Mutational analysis of a nanobody against a DUF7344 domain-containing protein

The target was a DUF7344 domain-containing protein from Natrialbaceae, possibly a single domain of it: MDREETPREQFDEVFRALADRQRRIALACLLESERALTITELANEIIVREDETRETAPPAGELGRVRIELYHKQLPLLAESDLVRYSADRDRVEPTDRVDEIDSFLPVE

The starting nanobody, numbered sequentially along its chain, was: EVQLVESGGGLVQPGGSLRLSCAASGRGFILYTMGWFRQAPGKGRELVASIEGRLGTTYYPDSVEGRFTISRDNAKRMVYLQMNSLRAEDTAVYYCAARRRGSDSDEYDYWGQGTQVTVSS

Backbone model:
């Protein structure tokens, strides 16, 4: 539908997508999974990694908050940059082949 | 859409070594689990080594464990199989194969043409 973006525009979108730590963590989770993840599964993986320690269970409501952020903000931005595919009907998030280009910027476990 | 090309096969004496190489082209290499399979005459294909894309976790069946080592170079999009202490029963056509992660299938969908390894006196 839309006009094809120039290489410079594509670079800017990828750079913006990677500027947020939560989006980088999300991509790393997807790359380490054998299967496509549901939004809830991805949210749980992010919470585990954002806690960075083994201290406490997440606060009440944290899963709901992260799921809302993923659905409304993070996944749309990643999809716009062609880094993930997600549709609500399937409730499946998977990385695209483009992640090959940006793996070096992602956190290691 | 990955294309795979094997090389490094040949004739070797028992106890010898060979290193097979597999060049992958296409995008998304890190998303693929890579495997080496072999097929001896009159037999089915047998997985002899696999290596996951990002974490590099490897697997070997008992028949080759300790003798074969799989490795990958993601920057060069290469997969290798180092085969040591070769035996006559290792004689087969060896195939490089790829399975994309993040699907509900465990099938290897992409295959090279194969390279012959013959272990004979």
């Amino acid at each position: 539908m839309d006009r094809e973006e120039t290489p410079r525009e594509q670079f800017d979108e990828v750079f913006r997508a990677l500027a947020d730590r939560q989006r980088r963590i999300a991509l790393a989770c997807l790359l380490e999974s054998e299967r496509a993840l549901t939004i809830t599964e991805l949210a749980n993986e992010i919470i585990v990694r954002e806690d960075e320690t083994r201290e406490t269970a997440p606060p009440a409501g944290e899963l709901g908050r992260v799921r809302i952020e993923l659905y409304h903000k993070q996944l749309p931005l990643l999809a716009e940059s062609d880094l993930v595919r997600y549709s609500a009907d399937r409730d499946r998030v998977e990385p695209t082949d483009r992640v090959d280009e940006i793996d070096s910027f992602l956190p290691v476990e | 859409e990955v294309q795979l090309v094997e090389s490094g096969g040949g004739l070797v004496q028992p106890g010898g070594s060979l290193r097979l190489s597999c060049a992958a082209s296409g995008r998304g290499f890190i998303l693929y689990t890579m495997g080496w399979f072999r097929q001896a005459p009159g037999k089915g294909r047998e997985l002899v080594a696999s290596i996951e894309g990002r974490l590099g976790t490897t697997y070997y069946p008992d028949s080759v464990e300790g003798r074969f080592t799989i490795s990958r170079d993601n920057a060069k999009r290469m997969v290798y199989l180092q085969m040591n202490s070769l035996r006559a029963e290792d004689t087969a056509v060896y195939y490089c194969a790829a399975r994309r992660r993040g699907s509900d299938s465990d099938e290897y969908d992409y295959w090279g043409q194969g390279t012959q390894v013959t272990v004979s006196s």

All structures and effects described here were computed, and none was measured experimentally.

The first design combined E52F and T57R in CDR2 with R100Y in CDR3, and predicted affinity rose. The starting nanobody had no reliable docking position, whereas F52 now rested against the target's S33 and E34. R57 grazed target E32 and E34, and Y100 grazed target R85 and D97. Replacing a glutamate near acidic residues may have relieved repulsion, although the contributions could not be separated. This design became the incumbent.

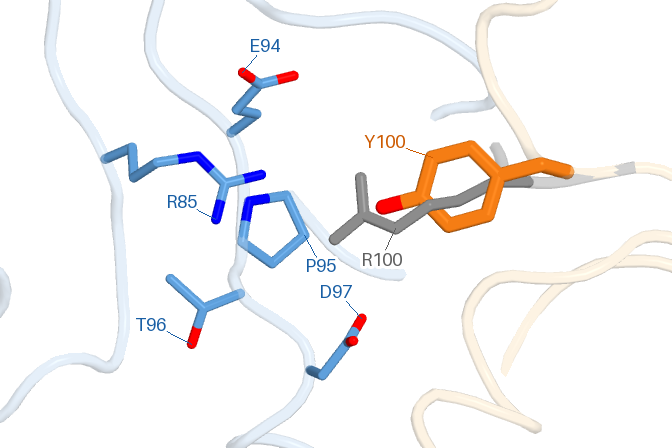
R100Y near target R85, E94, P95, T96 and D97, with the old side chain in gray, the new one in orange and target residues in blue. In every panel, a dashed line is a polar contact in that particular model; the discussion ignores those that don't recur across predictions.

R27Y in CDR1 was next paired with G102F in CDR3, with a negative predicted effect. In the incumbent, R27 lay against target D97 and G102 just reached target E34. The variant could not be placed with confidence, so neither aromatic ring could be assessed.

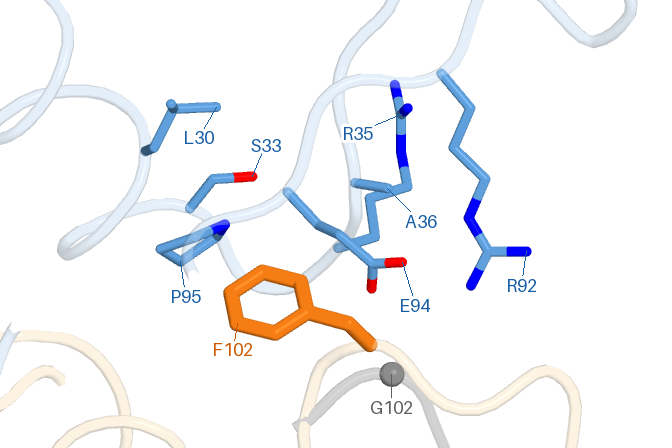
G102F among target R35, A36, R92, E94 and P95.

F29Y in CDR1 together with L55I in CDR2 left predicted affinity essentially unchanged. Position 29 traded a backbone hydrogen bond to target D100 for a glancing contact. I55 retained the leucine's packing against target E32 and E109, and the backbones of both I55 and R54 gained hydrogen bonds to that E32. Meanwhile, binder R101 lost its bond to the backbone of target L30. Gains and losses may have cancelled, and the incumbent was retained.

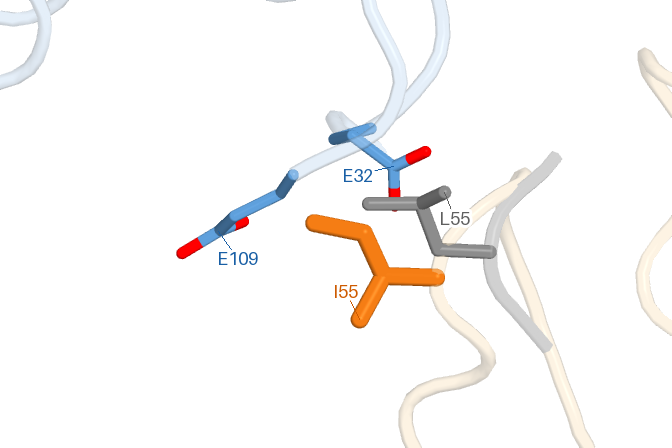
L55I beside target E32 and E109.

R27Y alone made the nanobody much less likely to bind, by the model. The arginine had packed against target D97, and with tyrosine no dependable complex emerged. A positive charge probably suited this acidic patch better than a neutral ring.

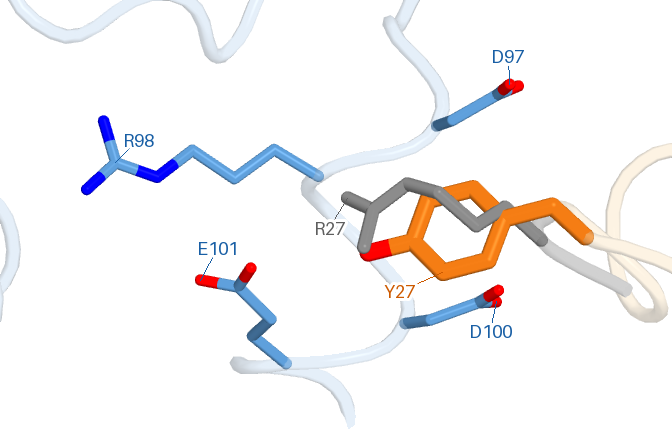
R27Y near target D97, R98, D100 and E101.

When L55I was combined with G102F, predicted affinity rose sharply. Where glycine had only brushed target E34, F102 packed against target R35, A36, E94 and P95, and its backbone bonded to target R92. I55 stayed against target E32, which accepted hydrogen bonds from the backbones of I55 and R54, but left target E109. Binder R27 gained a salt bridge and a hydrogen bond with target D97, while binder I30 lost contact with target D103 and binder R101 lost bonds to the target backbone at L30 and R35. The ring plausibly covered surface that glycine had left bare, though neither mutation was tested alone. Both entered the incumbent.

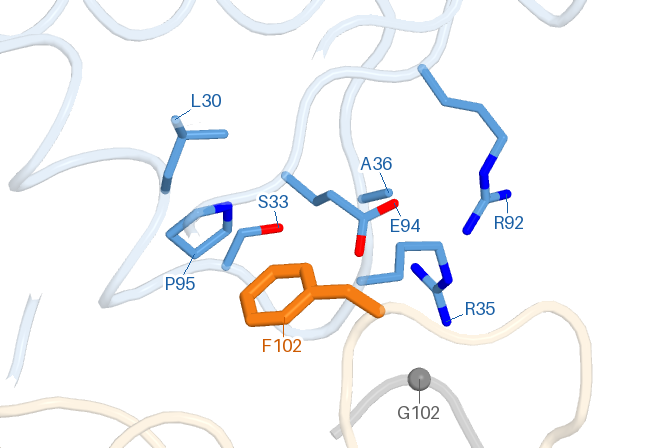
G102F with target L30, S33, R35, A36, R92, E94 and P95.

G53S in CDR2 had a strongly negative predicted effect. The glycine had lightly touched target L31 and E32, and the serine variant lacked a reliable binding mode. Such slight contacts did not explain the loss, but the loop may have needed glycine's small size or backbone freedom.

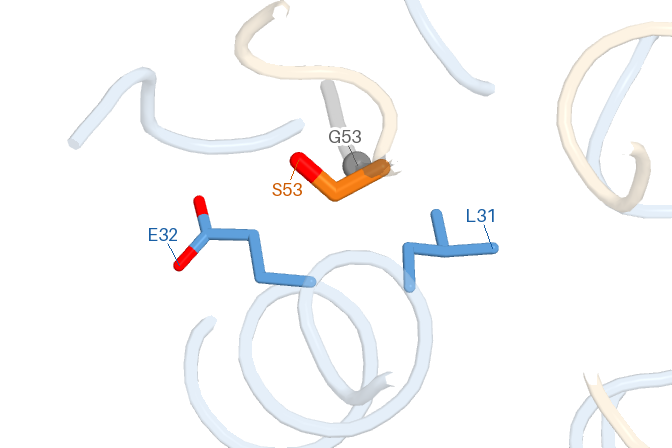
G53S next to target L31 and E32.

With F102L, predicted affinity fell steeply. The phenylalanine had spread across target R35, A36, E94 and P95, whereas the leucine variant found no convincing position. Hydrophobicity alone therefore seemed insufficient, and the broad, flat ring probably mattered.

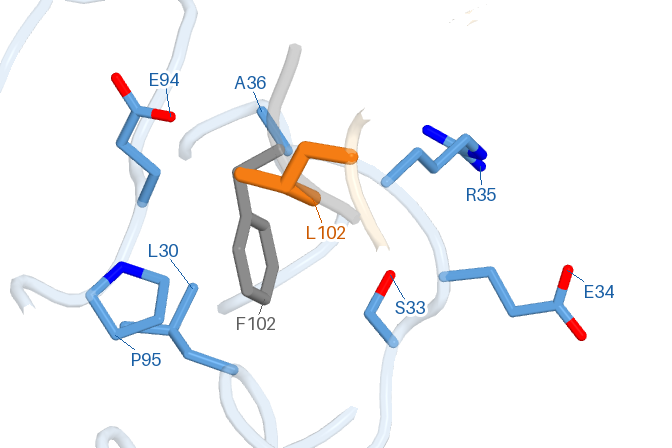
F102L near target R35, A36, E94 and P95.

The CDR1 mutation L31I left the nanobody far less likely to bind, by the model. Binder L31 had nestled against target P95, D97 and V99, and its isomer gave no confident complex. Isoleucine branches closer to the backbone, which may have spoiled a close fit.

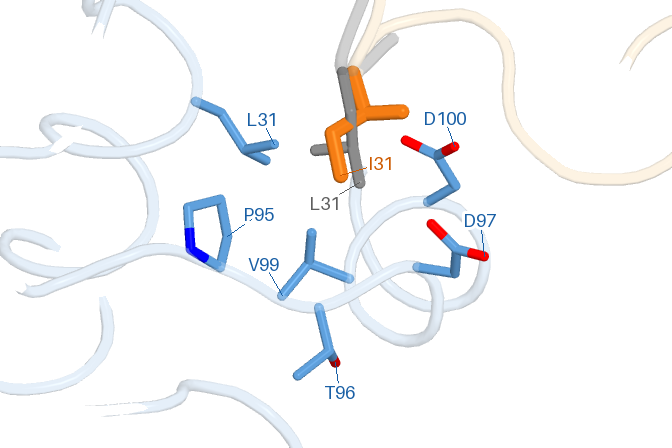
Binder L31I facing target P95, T96, D97 and V99.

For G28E, also in CDR1, the predicted effect was large and negative. The glycine backbone had hydrogen-bonded to target D100, and the variant could not be docked reliably. A side chain may have crowded this close approach, with the added negative charge a further liability near target D97 and D100.

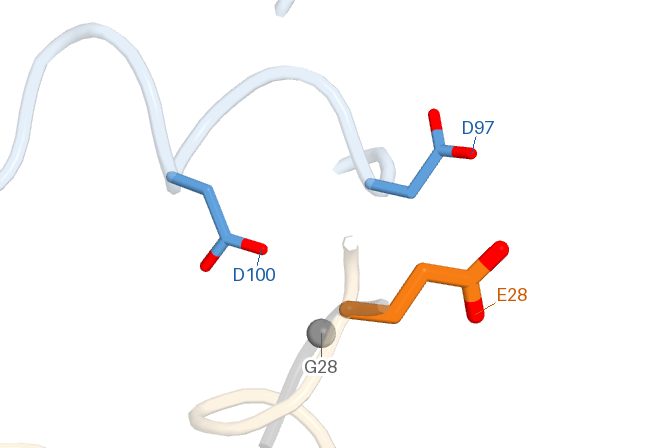
G28E near target D97 and D100.

F52R was then combined with the reversion I55L, and predicted affinity dropped greatly. F52 had packed on target S33 and E34, and I55 on target E32, but the new arrangement was uncertain. Since leucine at 55 had supported a complex earlier, losing the ring at 52 was the likelier cause, even though arginine offered a complementary charge.

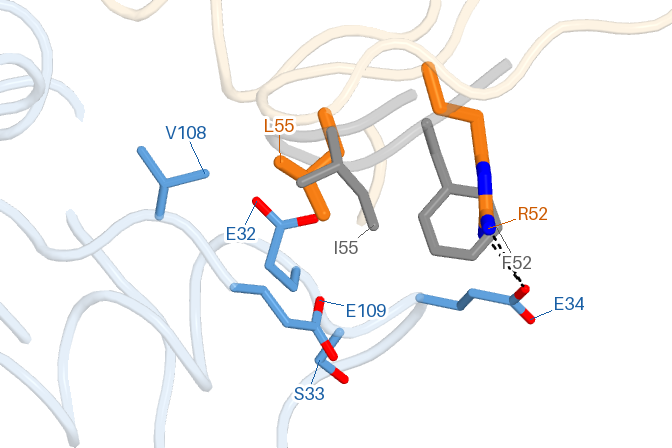
I55L and F52R with target E32, S33, E34, V108 and E109.

A design carrying R57Y and R101T was much less likely to bind, by the model, and had no well-defined placement. R57 had only skimmed target E32, whereas R101 in CDR3 had bonded to the target backbone at L31 and S33 and lain against E34. Threonine was probably too short to do the same, but the two mutations were not separated, and each removed a positive charge near target glutamates.

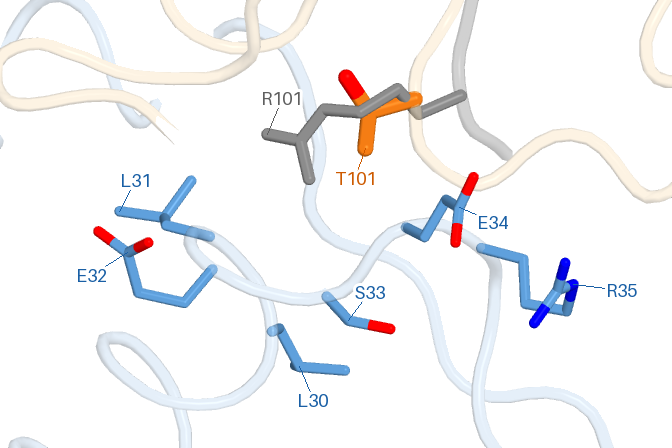
R101T near target L31, E32, S33 and E34, with the variant laid onto the earlier design's pose.

F29Y was revisited on its own, and the predicted effect was positive. Both phenylalanine and tyrosine made only marginal contact with target D100, so the contacts did not account for the gain. The mutation was carried into the incumbent.

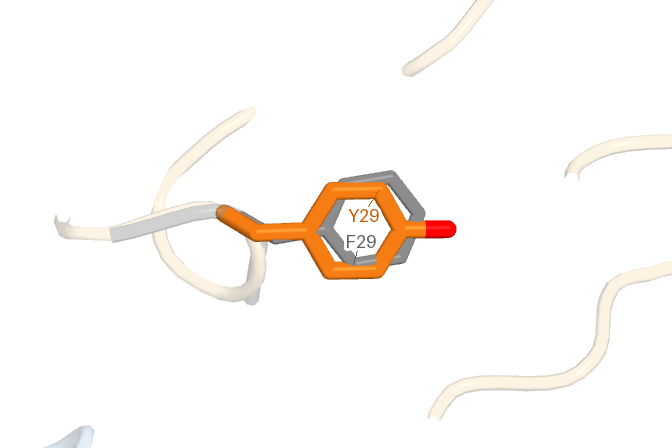
F29Y, with no target residue close enough to be drawn.

G28V together with the reversion Y29F lowered predicted affinity substantially. G28 had bonded through its backbone to target D100, which Y29 just touched, and the variant had no trustworthy orientation. Because the previous incumbent had docked well with F29, the valine was implicated. A neutral side chain had now fared as poorly as an acidic one, suggesting a need for glycine itself.

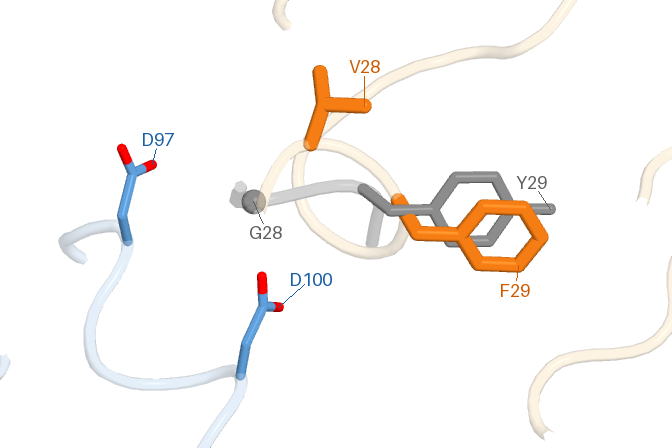
G28V and Y29F near target D97 and D100.

R54H in CDR2 produced a large fall in predicted affinity. The arginine had packed against target L31 and L106, formed a salt bridge with target D103, and bonded to the target backbone at D103, L106 and P107. Histidine kept the backbone bond to target E32, added one to target L31, and still packed against and bonded to D103, but lost the salt bridge and the reach to L106 and P107. Binder I55 gained contact with target V108, and binder R57 a salt bridge with target E32. These apparently could not replace a long, charged side chain able to donate several hydrogen bonds.

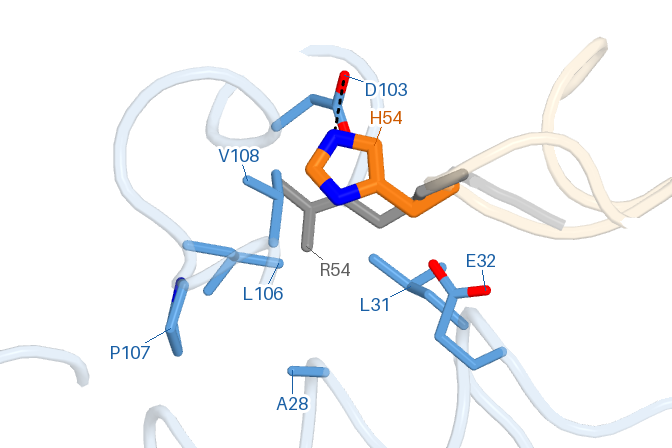
R54H among target L31, E32, D103, L106 and P107.

The predicted effect of Y29W with I55T was strongly negative. Tryptophan, like tyrosine, scarcely met target D100. T55 preserved the packing and backbone bond at target E32 and added a side-chain hydrogen bond to it, but no longer packed on target E109. Reduced nonpolar contact may have outweighed the new bond, although the bulkier W29 could also have been responsible.

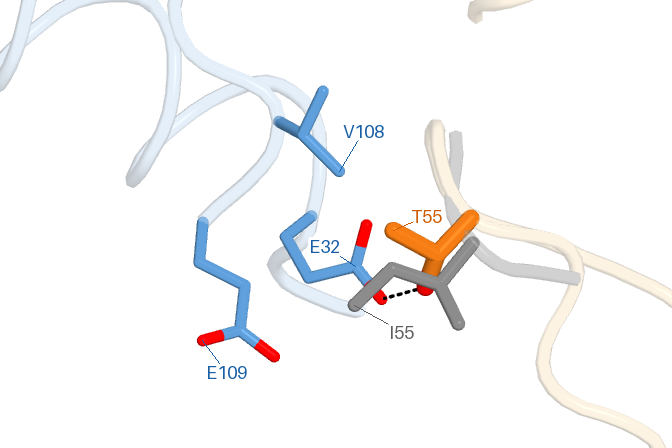
I55T beside target E32, V108 and E109.

Combining R57G with S103K and D104S in CDR3 made binding far less likely, by the model. Position 57 lost its faint contact with target E32. Binder S103 had bordered target R92 and binder D104 had formed a salt bridge with it, whereas their replacements merely grazed target R35. Binder R54 gained a backbone bond to target L31, but R101 no longer packed on target E34. Removing an acid and adding a lysine near target arginines was a plausible, though unisolated, cause.

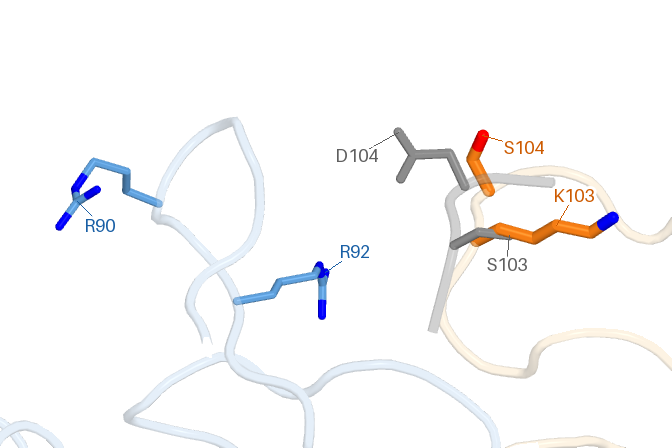
D104S and S103K near target R90 and R92.

With G28K, S103E and D104Y, predicted affinity again fell markedly, and no reliable complex was obtained. The mutations replaced the glycine bonded to target D100, the serine bordering target R92 and the aspartate paired with that arginine. The new lysine and glutamate had charges suited to their surroundings, but the earlier results at position 28 suggested that losing glycine could have been enough to explain the fall.

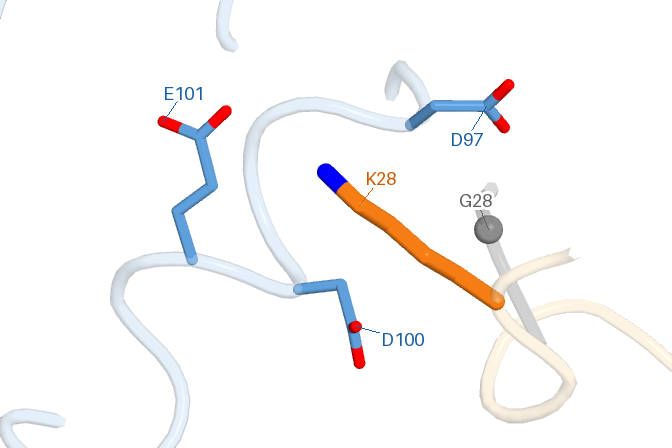
G28K near target D97, D100 and E101.

L31V paired with I55T had a large negative predicted effect and left the docking unresolved. Binder L31 had packed across target P95, T96, D97 and V99, and I55 against target E32 and E109. Threonine at 55 had previously allowed a defined complex, which pointed towards the valine. Like isoleucine, it branches near the backbone, and it is also shorter than leucine.

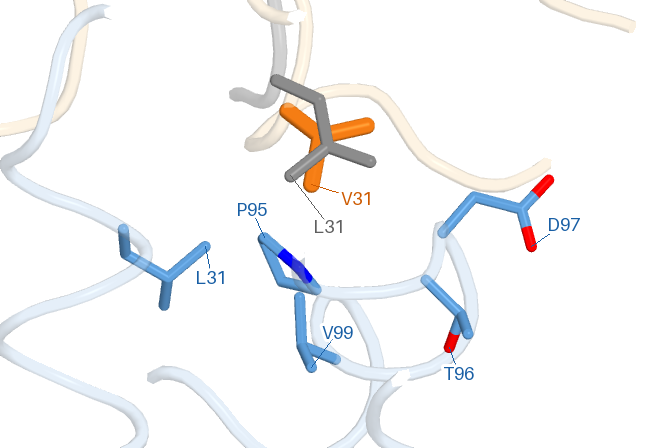
Binder L31V facing target P95, T96, D97 and V99.

G53R with S103V left the nanobody much less likely to bind, by the model. The original residues made only light contacts, G53 with target L31 and E32 and S103 with target R92, and the variant could not be positioned with confidence. The result agreed with a need for glycine at 53, as serine had suggested, though the valine may have contributed.

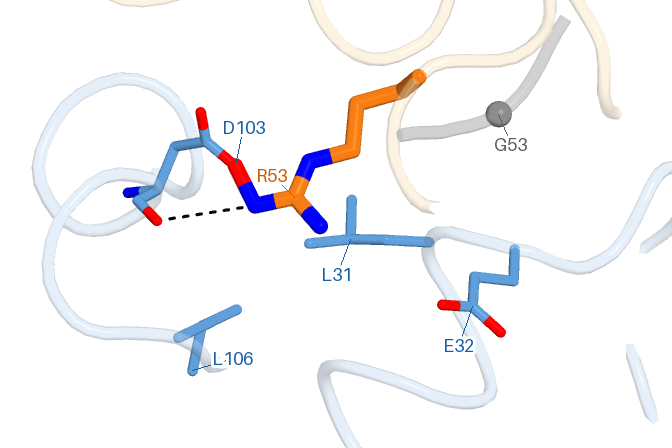
G53R near target L31, E32, D103 and L106.

The best design overall was the incumbent established by F29Y, which also carried E52F, L55I, T57R, R100Y and G102F. Its interface was predicted with confidence, and its predicted affinity was far above that of the starting nanobody. Its sequence was: EVQLVESGGGLVQPGGSLRLSCAASGRGYILYTMGWFRQAPGKGRELVASIFGRIGRTYYPDSVEGRFTISRDNAKRMVYLQMNSLRAEDTAVYYCAARYRFSDSDEYDYWGQGTQVTVSS

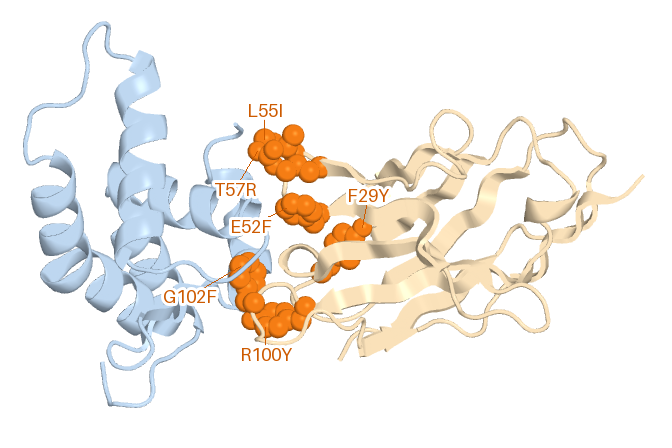
The final complex, with the target in pale blue, the binder in pale orange and side chains that differ from the start as orange spheres.

The predictions favored a binder that met this largely acidic surface with well-placed arginines: R27 pairing with target D97 and E101, R54 reaching target D103 and the backbone at L106 and P107, and probably R101 bonding to the target backbone at L31 and S33. They also favored closely fitted nonpolar residues, with leucine at 31 against target P95 to V99 and phenylalanine at 102 across target R35, A36, E94 and P95. Support for F52 on target E34, I55 on target E32 and E109, Y100 bonded to target E94, and D104 paired with target R92 came only from combined mutations. Tyrosine was preferred to phenylalanine at 29, for reasons the contacts did not reveal. The changes to avoid, by the model, were adding side chains at glycines 28 and 53, branching near the backbone at 31, replacing the ring at 102 with leucine, and giving up the arginine at 27 or 54.